Designing an antibody Fv against antibiotic biosynthesis monooxygenase

Target sequence: MIARLWHGRTPTEKADDYLAFLQQRALPDYRSTPGNIAAYILRRAEGEVTHFTTLTYWHSLESIEAFAGSDISQAKYYPEDADFLLEYEATVQHSELYS

Starting Fv: VH: EVQLVQSGAEVKKPGASVKVSCKASGYTFTKSPMYWVRQAPGQGLEWIGEIEPFDGKTNFNEKFKSRATLTVDTSTSTAYLELSSLRSEDTAVYYCARGFRFDYWGQGTLVTVSS VL: DIQMTQSPSSLSASVGDRVTITCKASQNIYNNLAWFQQKPGKAPKGLIYSASKLQSGVPSRFSGSGSGTDFTLTISSLQPEDFATYYCQQYYTRPYTFGQGTKVEIK

Modelled complex:
Amino acid sequence: MIARLWHGRTPTEKADDYLAFLQQRALPDYRSTPGNIAAYILRRAEGEVTHFTTLTYWHSLESIEAFAGSDISQAKYYPEDADFLLEYEATVQHSELYS
Amino acid sequence: EVQLVQSGAEVKKPGASVKVSCKASGYTFTKSPMYWVRQAPGQGLEWIGEIEPFDGKTNFNEKFKSRATLTVDTSTSTAYLELSSLRSEDTAVYYCARGFRFDYWGQGTLVTVSS
Amino acid sequence: DIQMTQSPSSLSASVGDRVTITCKASQNIYNNLAWFQQKPGKAPKGLIYSASKLQSGVPSRFSGSGSGTDFTLTISSLQPEDFATYYCQQYYTRPYTFGQGTKVEIK
Repeated sequence: MIARLWHGRTPTEKADDYLAFLQQRALPDYRSTPGNIAAYILRRAEGEVTHFTTLTYWHSLESIEAFAGSDISQAKYYPEDADFLLEYEATVQHSELYS
Repeated sequence: EVQLVQSGAEVKKPGASVKVSCKASGYTFTKSPMYWVRQAPGQGLEWIGEIEPFDGKTNFNEKFKSRATLTVDTSTSTAYLELSSLRSEDTAVYYCARGFRFDYWGQGTLVTVSS
Repeated sequence: DIQMTQSPSSLSASVGDRVTITCKASQNIYNNLAWFQQKPGKAPKGLIYSASKLQSGVPSRFSGSGSGTDFTLTISSLQPEDFATYYCQQYYTRPYTFGQGTKVEIK
């Protein structure tokens, strides 16, 4: 089982709208990709900046390719992200998950 | 101001196809998905599917996937729903709605399927 | 698919009444719930998103609450323009699904 973590930051005043956007756009895309096990959003306010992490679980790296393309380390972005994100992190992390 | 203007009412026979248009204005068309929802007379709302105008990617309710086609023409800011192999149960008002929070809806297009 | 069940299917009320409509999801949808108002012959109008967030331009007499599987739309003091059918909708996972609707009628 593989965990994929994406991180981004917004101005705190935009955080509620960005959360709603991620829930309506990103999470359904994750959940509709074959091999996705689960998808979550972590949110942490830090003064005027709010951090967002998408935490997604997958059966395999091949499953992630179906979502992210051949270079799975590249972050995927939506057109709307430009209205919210302070910067575009280029890469995402993958980790093996044990319990 | 955001507006979604749909094509006019249609009457079709069983087995035919219908193509409903939805012309968008007042926002950057490629920046939001377009959703399609229908409502049979006296009934509730049913999500048909969605299309991403910027790359043409679609998602469908499996109920419609074999008969529905969603397309866009970005040069005219217009989305299209085509539904084939029509049956009497497809009689409904068909709505387009803009993505985020379904904040803007078209006026609806009545499609009547009768023999 | 996630089934959305509304209660009641219809209700009669007078202007000034407090109206409560419930919506139950067949599985946890967290706060991924919207409420819509629809008048006869019109498109639905968004009222609430994220279970409790008011859409722009919606009167403050409308409020939403709940999370998980149980959700409520409340109209604190019903107005003549509020007689309509109300729908809940989940957007947690595709296909997006609506409740069957609650018709609010004048008494």

The site is largely helical, spanning target Asp16 to Ser32 and Lys76 to Phe84. Acidic residues, including Asp17, Asp29 and Asp83, surround a less polar patch at Ala20 and Phe21, beside Gln24 and Arg25. Every structure and outcome here is computed, and none is measured. Numbering runs sequentially along each chain, without an antibody numbering scheme. Each round edits the reference, meaning the best design so far.

Round 1. Heavy-chain Pro33 to Gly, light-chain Asn31 to Asp and light-chain Tyr49 to Lys together score far below the starting design. Pro33 rests against target Arg25, Asn31 hydrogen-bonds to target Gln23, and framework Tyr49 bonds to target Asp17 while covering Ala20. The variant cannot be placed reliably, so no single edit can be blamed.

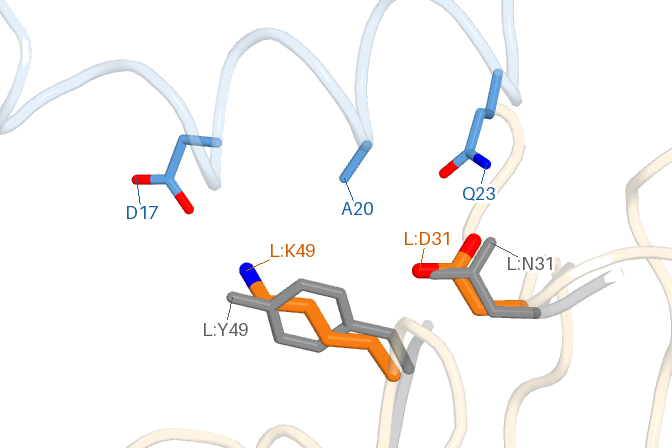
Light-chain Tyr49 to Lys and Asn31 to Asp, overlaid on the earlier pose near target Asp17, Ala20 and Gln23, with old side chains gray, new ones orange and target residues blue. Dashes in these pictures mark polar contacts in a single prediction; a bond that most other predictions lack is treated as absent in the text.

Round 2. Heavy-chain Lys31 to Arg and Pro33 to Met, with light-chain Tyr96 to Phe, come out ahead in the prediction and become the reference. In CDR-H1, Arg31 keeps the salt bridge to target Asp83. Met33 still meets target Arg25 and adds a backbone hydrogen bond to Glu80, plausibly because proline lacks an amide hydrogen. Phe96 touches target Gln24 as well as Pro28, and heavy-chain Tyr35 gains a bond to Gln24 while heavy-chain Arg101 loses one. The edits share the credit.

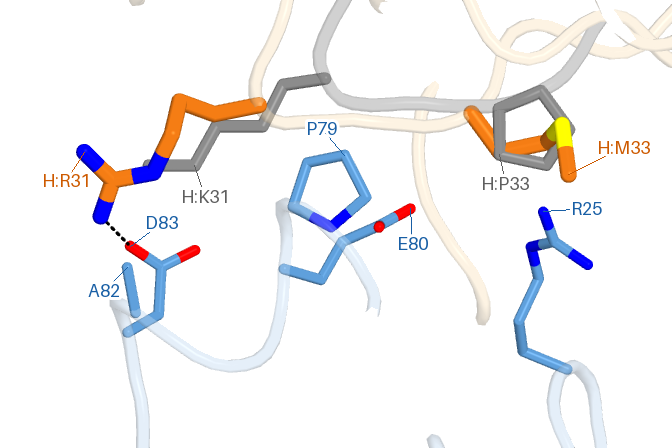
Heavy-chain Lys31 to Arg and Pro33 to Met, with target Arg25, Glu80 and Asp83.

Round 3. Heavy-chain Asn59 to Arg, in CDR-H2, gives a poorer predicted binder and is dropped. A glancing contact with target Asp29 becomes a salt bridge, so the contacts do not explain the decline. Light-chain Arg94 already pairs with Asp29, and another positive charge may crowd it.

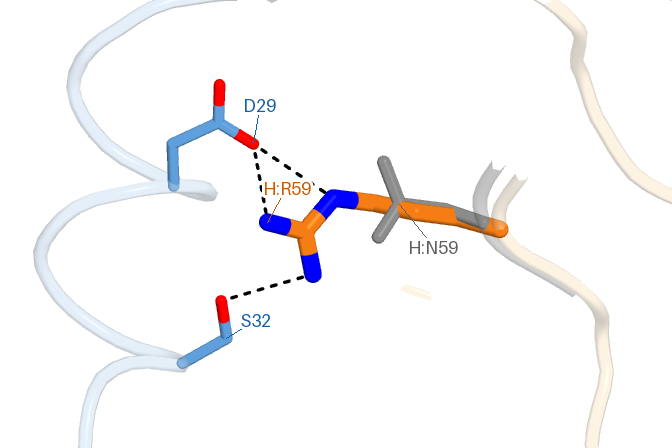
Heavy-chain Asn59 to Arg, with target Asp29 and Ser32.

Round 4. Heavy-chain Arg31 to Asn, with light-chain Asn32 to Gln and Phe96 to Trp, scores below the reference. Gln32, in CDR-L1, adds a hydrogen bond to the backbone of target Gln23. However, Asn31 gives up the bridge to target Asp83, and Trp96 keeps target Pro28 but leaves Gln24. Heavy-chain Met33 and Tyr35 also lose their hydrogen bonds. The losses probably outweigh the gain.

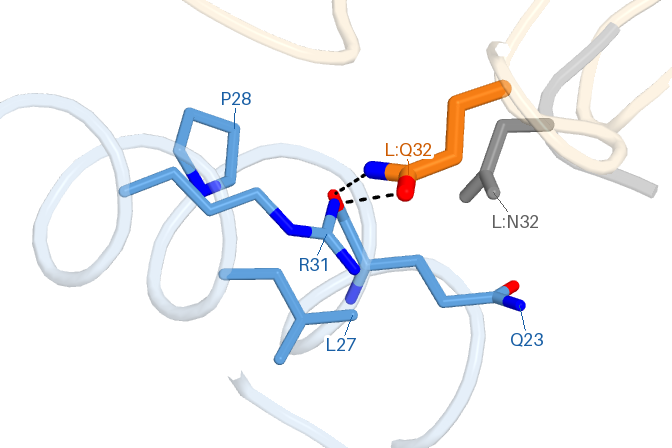
Light-chain Asn32 to Gln, with target Gln23, Leu27, Pro28 and Arg31.

Round 5. Heavy-chain Ser32 to Thr and Phe102 to Leu, with light-chain Arg94 to Asn, fall far behind in the prediction. Ser32 and Phe102 only graze target Glu80 and Gln24, respectively, whereas Arg94, in CDR-L3, lies against target Pro28 and pairs with Asp29. No dependable pose emerges, and losing the arginine is the likeliest cause.

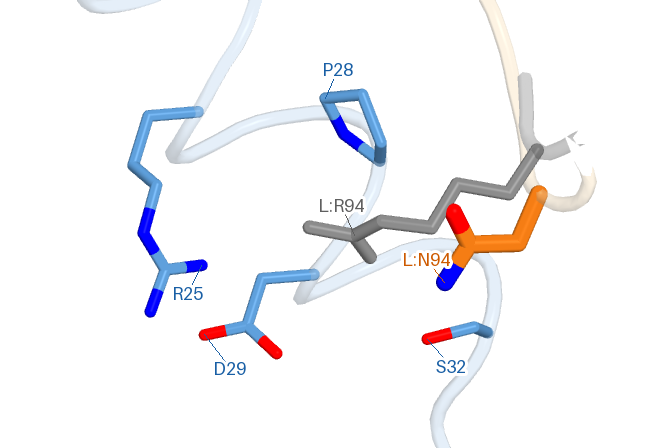
Light-chain Arg94 to Asn, with target Arg25, Pro28 and Asp29.

Round 6. Heavy-chain Arg31 to Leu alone scores far below the reference. Leucine cannot form the salt bridge to target Asp83, and the pose becomes uncertain. Since Asn31 retains a pose in round 4, a hydrophobic group beside this acidic surface may add to the cost of losing the charge.

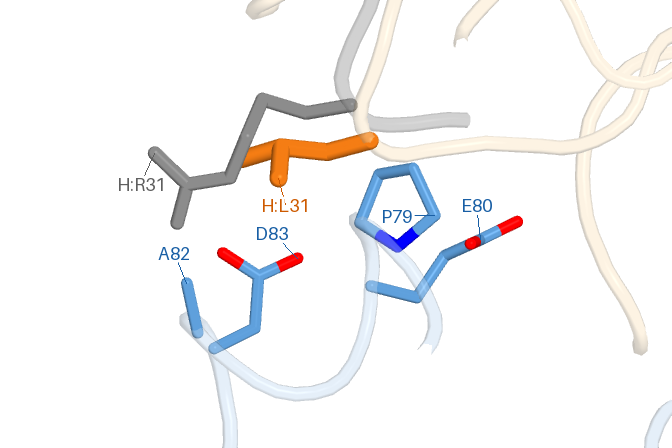
Heavy-chain Arg31 to Leu, overlaid on the earlier pose near target Pro79, Glu80 and Asp83.

Round 7. Light-chain Arg94 to Gly makes a much poorer predicted binder. Glycine can neither cover target Pro28 nor pair with Asp29, and it may loosen the loop. The complex is no longer modelled with confidence, which suggests that the arginine is valuable despite the nearby like charge of target Arg25.

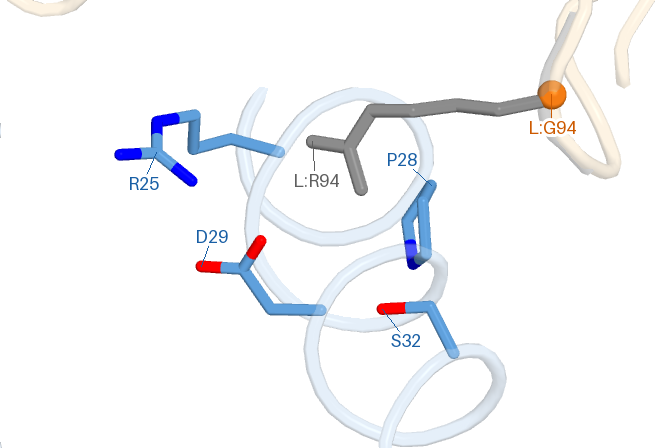
Light-chain Arg94 to Gly, with target Arg25, Pro28 and Asp29.

Round 8. Heavy-chain Arg31 to Leu, Glu52 to Asn and Arg101 to Asp come out far behind in the prediction. They remove the charges that pair with target Asp83, Arg25 and Asp17, respectively, and no reliable placement is found. Leu31 is damaging enough alone, so little is learned about the others.

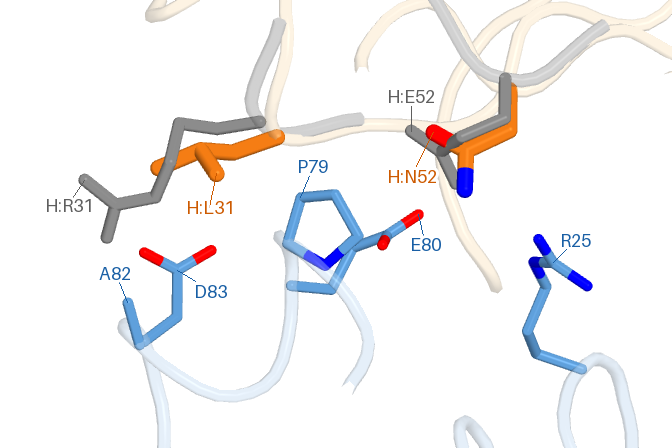
Heavy-chain Arg31 to Leu and Glu52 to Asn, overlaid on the earlier pose near target Arg25, Pro79 and Asp83.

Round 9. Heavy-chain Phe100 to Leu, in CDR-H3, scores far below the reference. The ring sits against target Ala20, Phe21, Gln24 and Phe84, while leucine merely brushes Phe84. New contacts elsewhere with target Gln23 and Gln24 do not compensate. This patch appears to need a broad aromatic face.

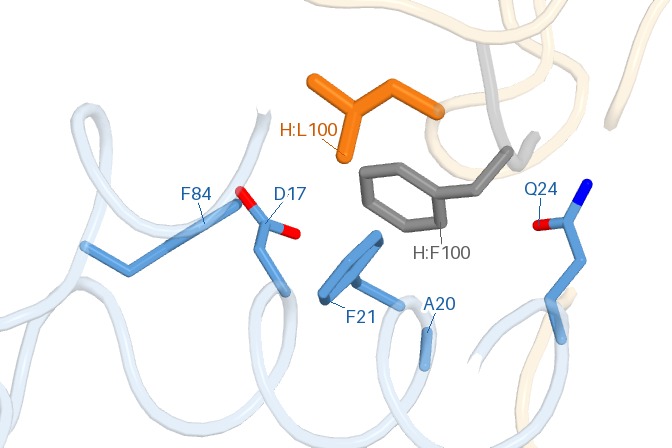
Heavy-chain Phe100 to Leu, with target Ala20, Phe21, Gln24 and Phe84.

Round 10. Heavy-chain Glu52 to Val and Gly99 to Ser, with light-chain Phe96 to Gly, yield a far poorer predicted binder. Glu52, in CDR-H2, pairs with target Arg25, Phe96 covers target Gln24 and Pro28, and Gly99 has no consistent contact. Losing either the charge or the ring could account for the unresolved pose.

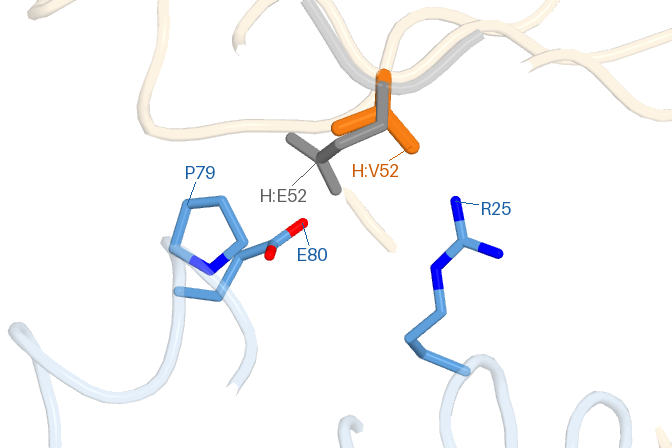
Heavy-chain Glu52 to Val, with target Arg25, Pro79 and Glu80.

Round 11. Light-chain Tyr91 to Asp, in CDR-L3, scores above the reference and is carried forward. Tyrosine touches target Gln23 and Gln24, and aspartate keeps only Gln24. The contacts offer no clear reason for the gain, though a smaller polar group may fit more easily beside the glutamines.

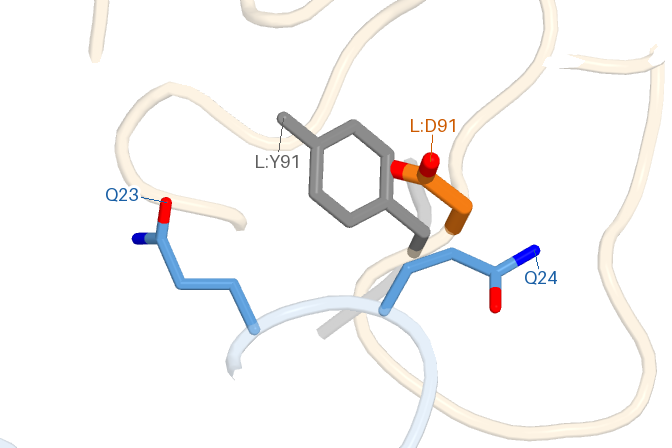
Light-chain Tyr91 to Asp, with target Gln23 and Gln24.

Round 12. Heavy-chain Glu52 to Arg and Phe100 to Pro, with light-chain Phe96 to Tyr, score far below the reference. Arg52 would repel target Arg25, and Pro100 removes the ring from target Ala20 and Phe21. The pose is uncertain, and these edits are likelier causes than Tyr96, which the starting design accommodates.

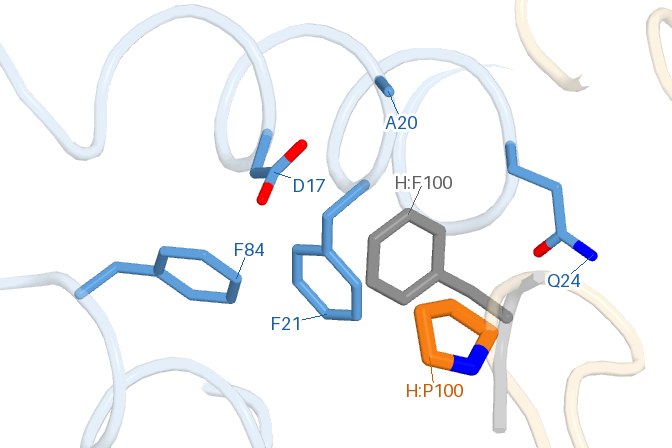
Heavy-chain Phe100 to Pro, overlaid on the earlier pose near target Ala20, Phe21 and Gln24.

Round 13. Light-chain Thr93 to Asn, in CDR-L3, is a better predicted binder and becomes the reference. Threonine makes no lasting contact, while asparagine lightly touches target Pro28 and Arg31. Its amide may suit this polar edge, although such faint contacts explain little.

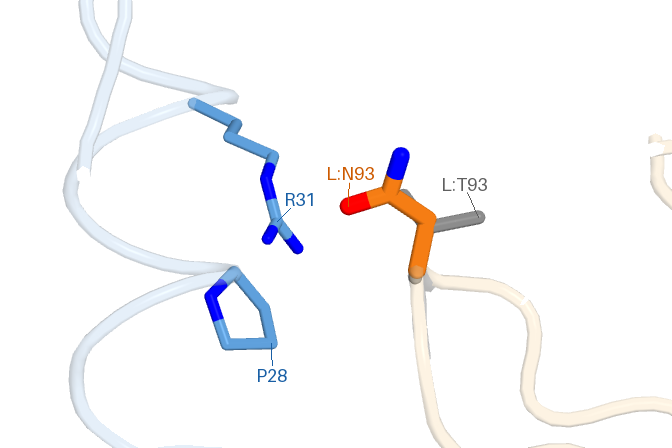
Light-chain Thr93 to Asn, with target Pro28 and Arg31.

Round 14. Heavy-chain Met33 to Asn, Phe100 to Tyr and Arg101 to Lys come out ahead in the prediction, and all are kept. Asn33 preserves the contact with target Arg25 and the backbone bond to Glu80. Tyr100 covers the same patch as phenylalanine, though without the backbone bond to target Gln24. Lys101 still pairs with target Asp17, and heavy-chain Lys57 regains a salt bridge to target Asp29. No edit can be credited separately.

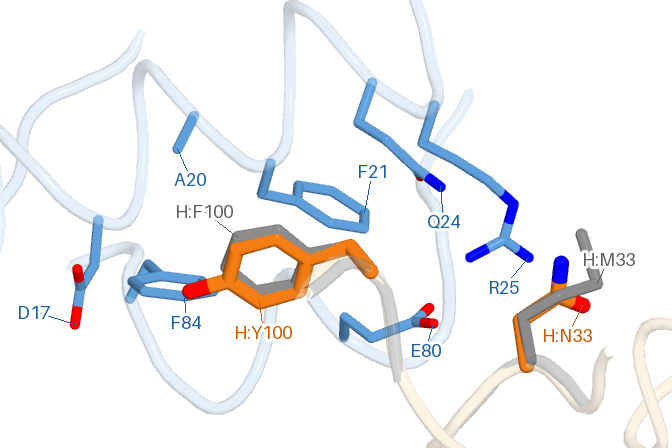
Heavy-chain Phe100 to Tyr and Met33 to Asn, with target Phe21, Gln24, Arg25, Glu80 and Phe84.

Round 15. Heavy-chain Asn33 to Trp scores below the reference and is dropped. The indole keeps the existing contacts and also reaches target Phe21 and Gln24. Meanwhile light-chain Lys53 loses its close fit against target Asp16, and light-chain Asn93 loses a hydrogen bond it now makes to target Arg31. The bulk may shift the whole Fv.

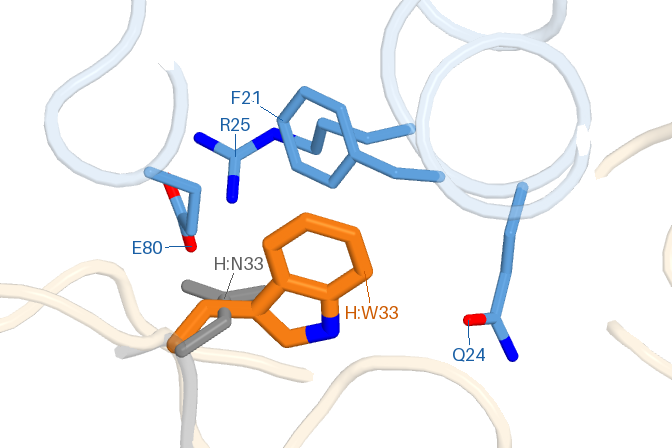
Heavy-chain Asn33 to Trp, with target Phe21, Gln24, Arg25 and Glu80.

Round 16. Heavy-chain Arg31 to Gln and Lys57 to Ala, with light-chain Tyr49 to Asn, land far behind in the prediction. They remove the charges facing target Asp83 and Asp29, along with the ring that meets target Asp17 and Ala20. The variant has no trustworthy pose, and the effects cannot be separated.

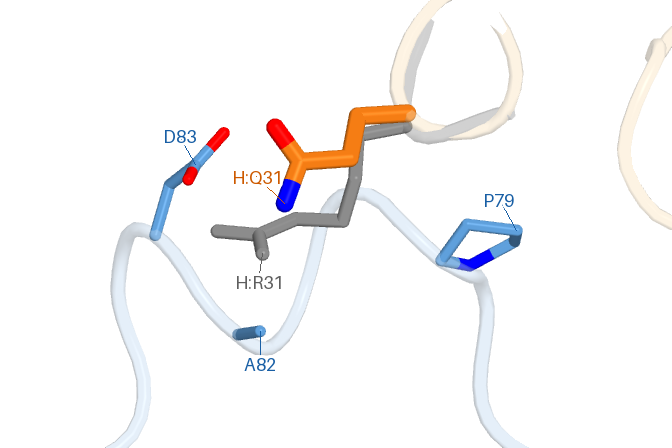
Heavy-chain Arg31 to Gln, overlaid on the earlier pose near target Pro79, Ala82 and Asp83.

Round 17. Heavy-chain Arg31 to Met scores far below the reference. Arginine lies along target Ala82 and pairs with Asp83. Methionine offers length without charge and leaves the placement uncertain, so reach alone seems insufficient.

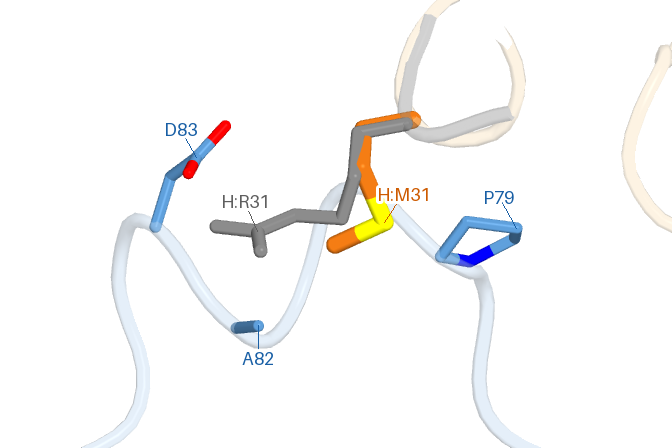
Heavy-chain Arg31 to Met, overlaid on the earlier pose near target Pro79, Ala82 and Asp83.

The best design is the one from round 14, a far better predicted binder than the start, with a confidently modelled interface. It carries heavy-chain Arg31, Asn33, Tyr100 and Lys101, and light-chain Asp91, Asn93 and Phe96.

Final Fv: VH: EVQLVQSGAEVKKPGASVKVSCKASGYTFTRSNMYWVRQAPGQGLEWIGEIEPFDGKTNFNEKFKSRATLTVDTSTSTAYLELSSLRSEDTAVYYCARGYKFDYWGQGTLVTVSS VL: DIQMTQSPSSLSASVGDRVTITCKASQNIYNNLAWFQQKPGKAPKGLIYSASKLQSGVPSRFSGSGSGTDFTLTISSLQPEDFATYYCQQDYNRPFTFGQGTKVEIK

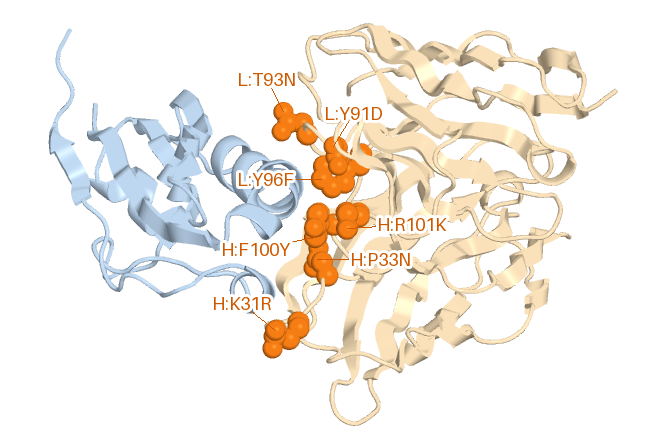
The whole final complex, with the target pale blue, the binder pale orange and side chains that differ from the start as orange spheres.

The predictions favor an aromatic center ringed by complementary charges. Single edits give the clearest support to an aromatic ring at heavy-chain 100 over target Ala20, Phe21 and Phe84, a positive side chain at heavy-chain 31 for target Asp83, and light-chain Arg94 for target Asp29. Heavy-chain Glu52 against target Arg25, a basic heavy-chain 101 and light-chain Tyr49 against target Asp17, and light-chain Phe96 against target Gln24 and Pro28 also carry the modelled interface, but these positions are tested only in combination.

The predictions also favor small polar residues at light-chain 91 and 93, and a moderately sized heavy-chain 33 whose backbone can bond to target Glu80. They weigh against removing the anchoring charges, replacing the central ring with an aliphatic group, and adding Arg59 or Trp33 to the heavy chain, where extra contacts come with a poorer predicted binder.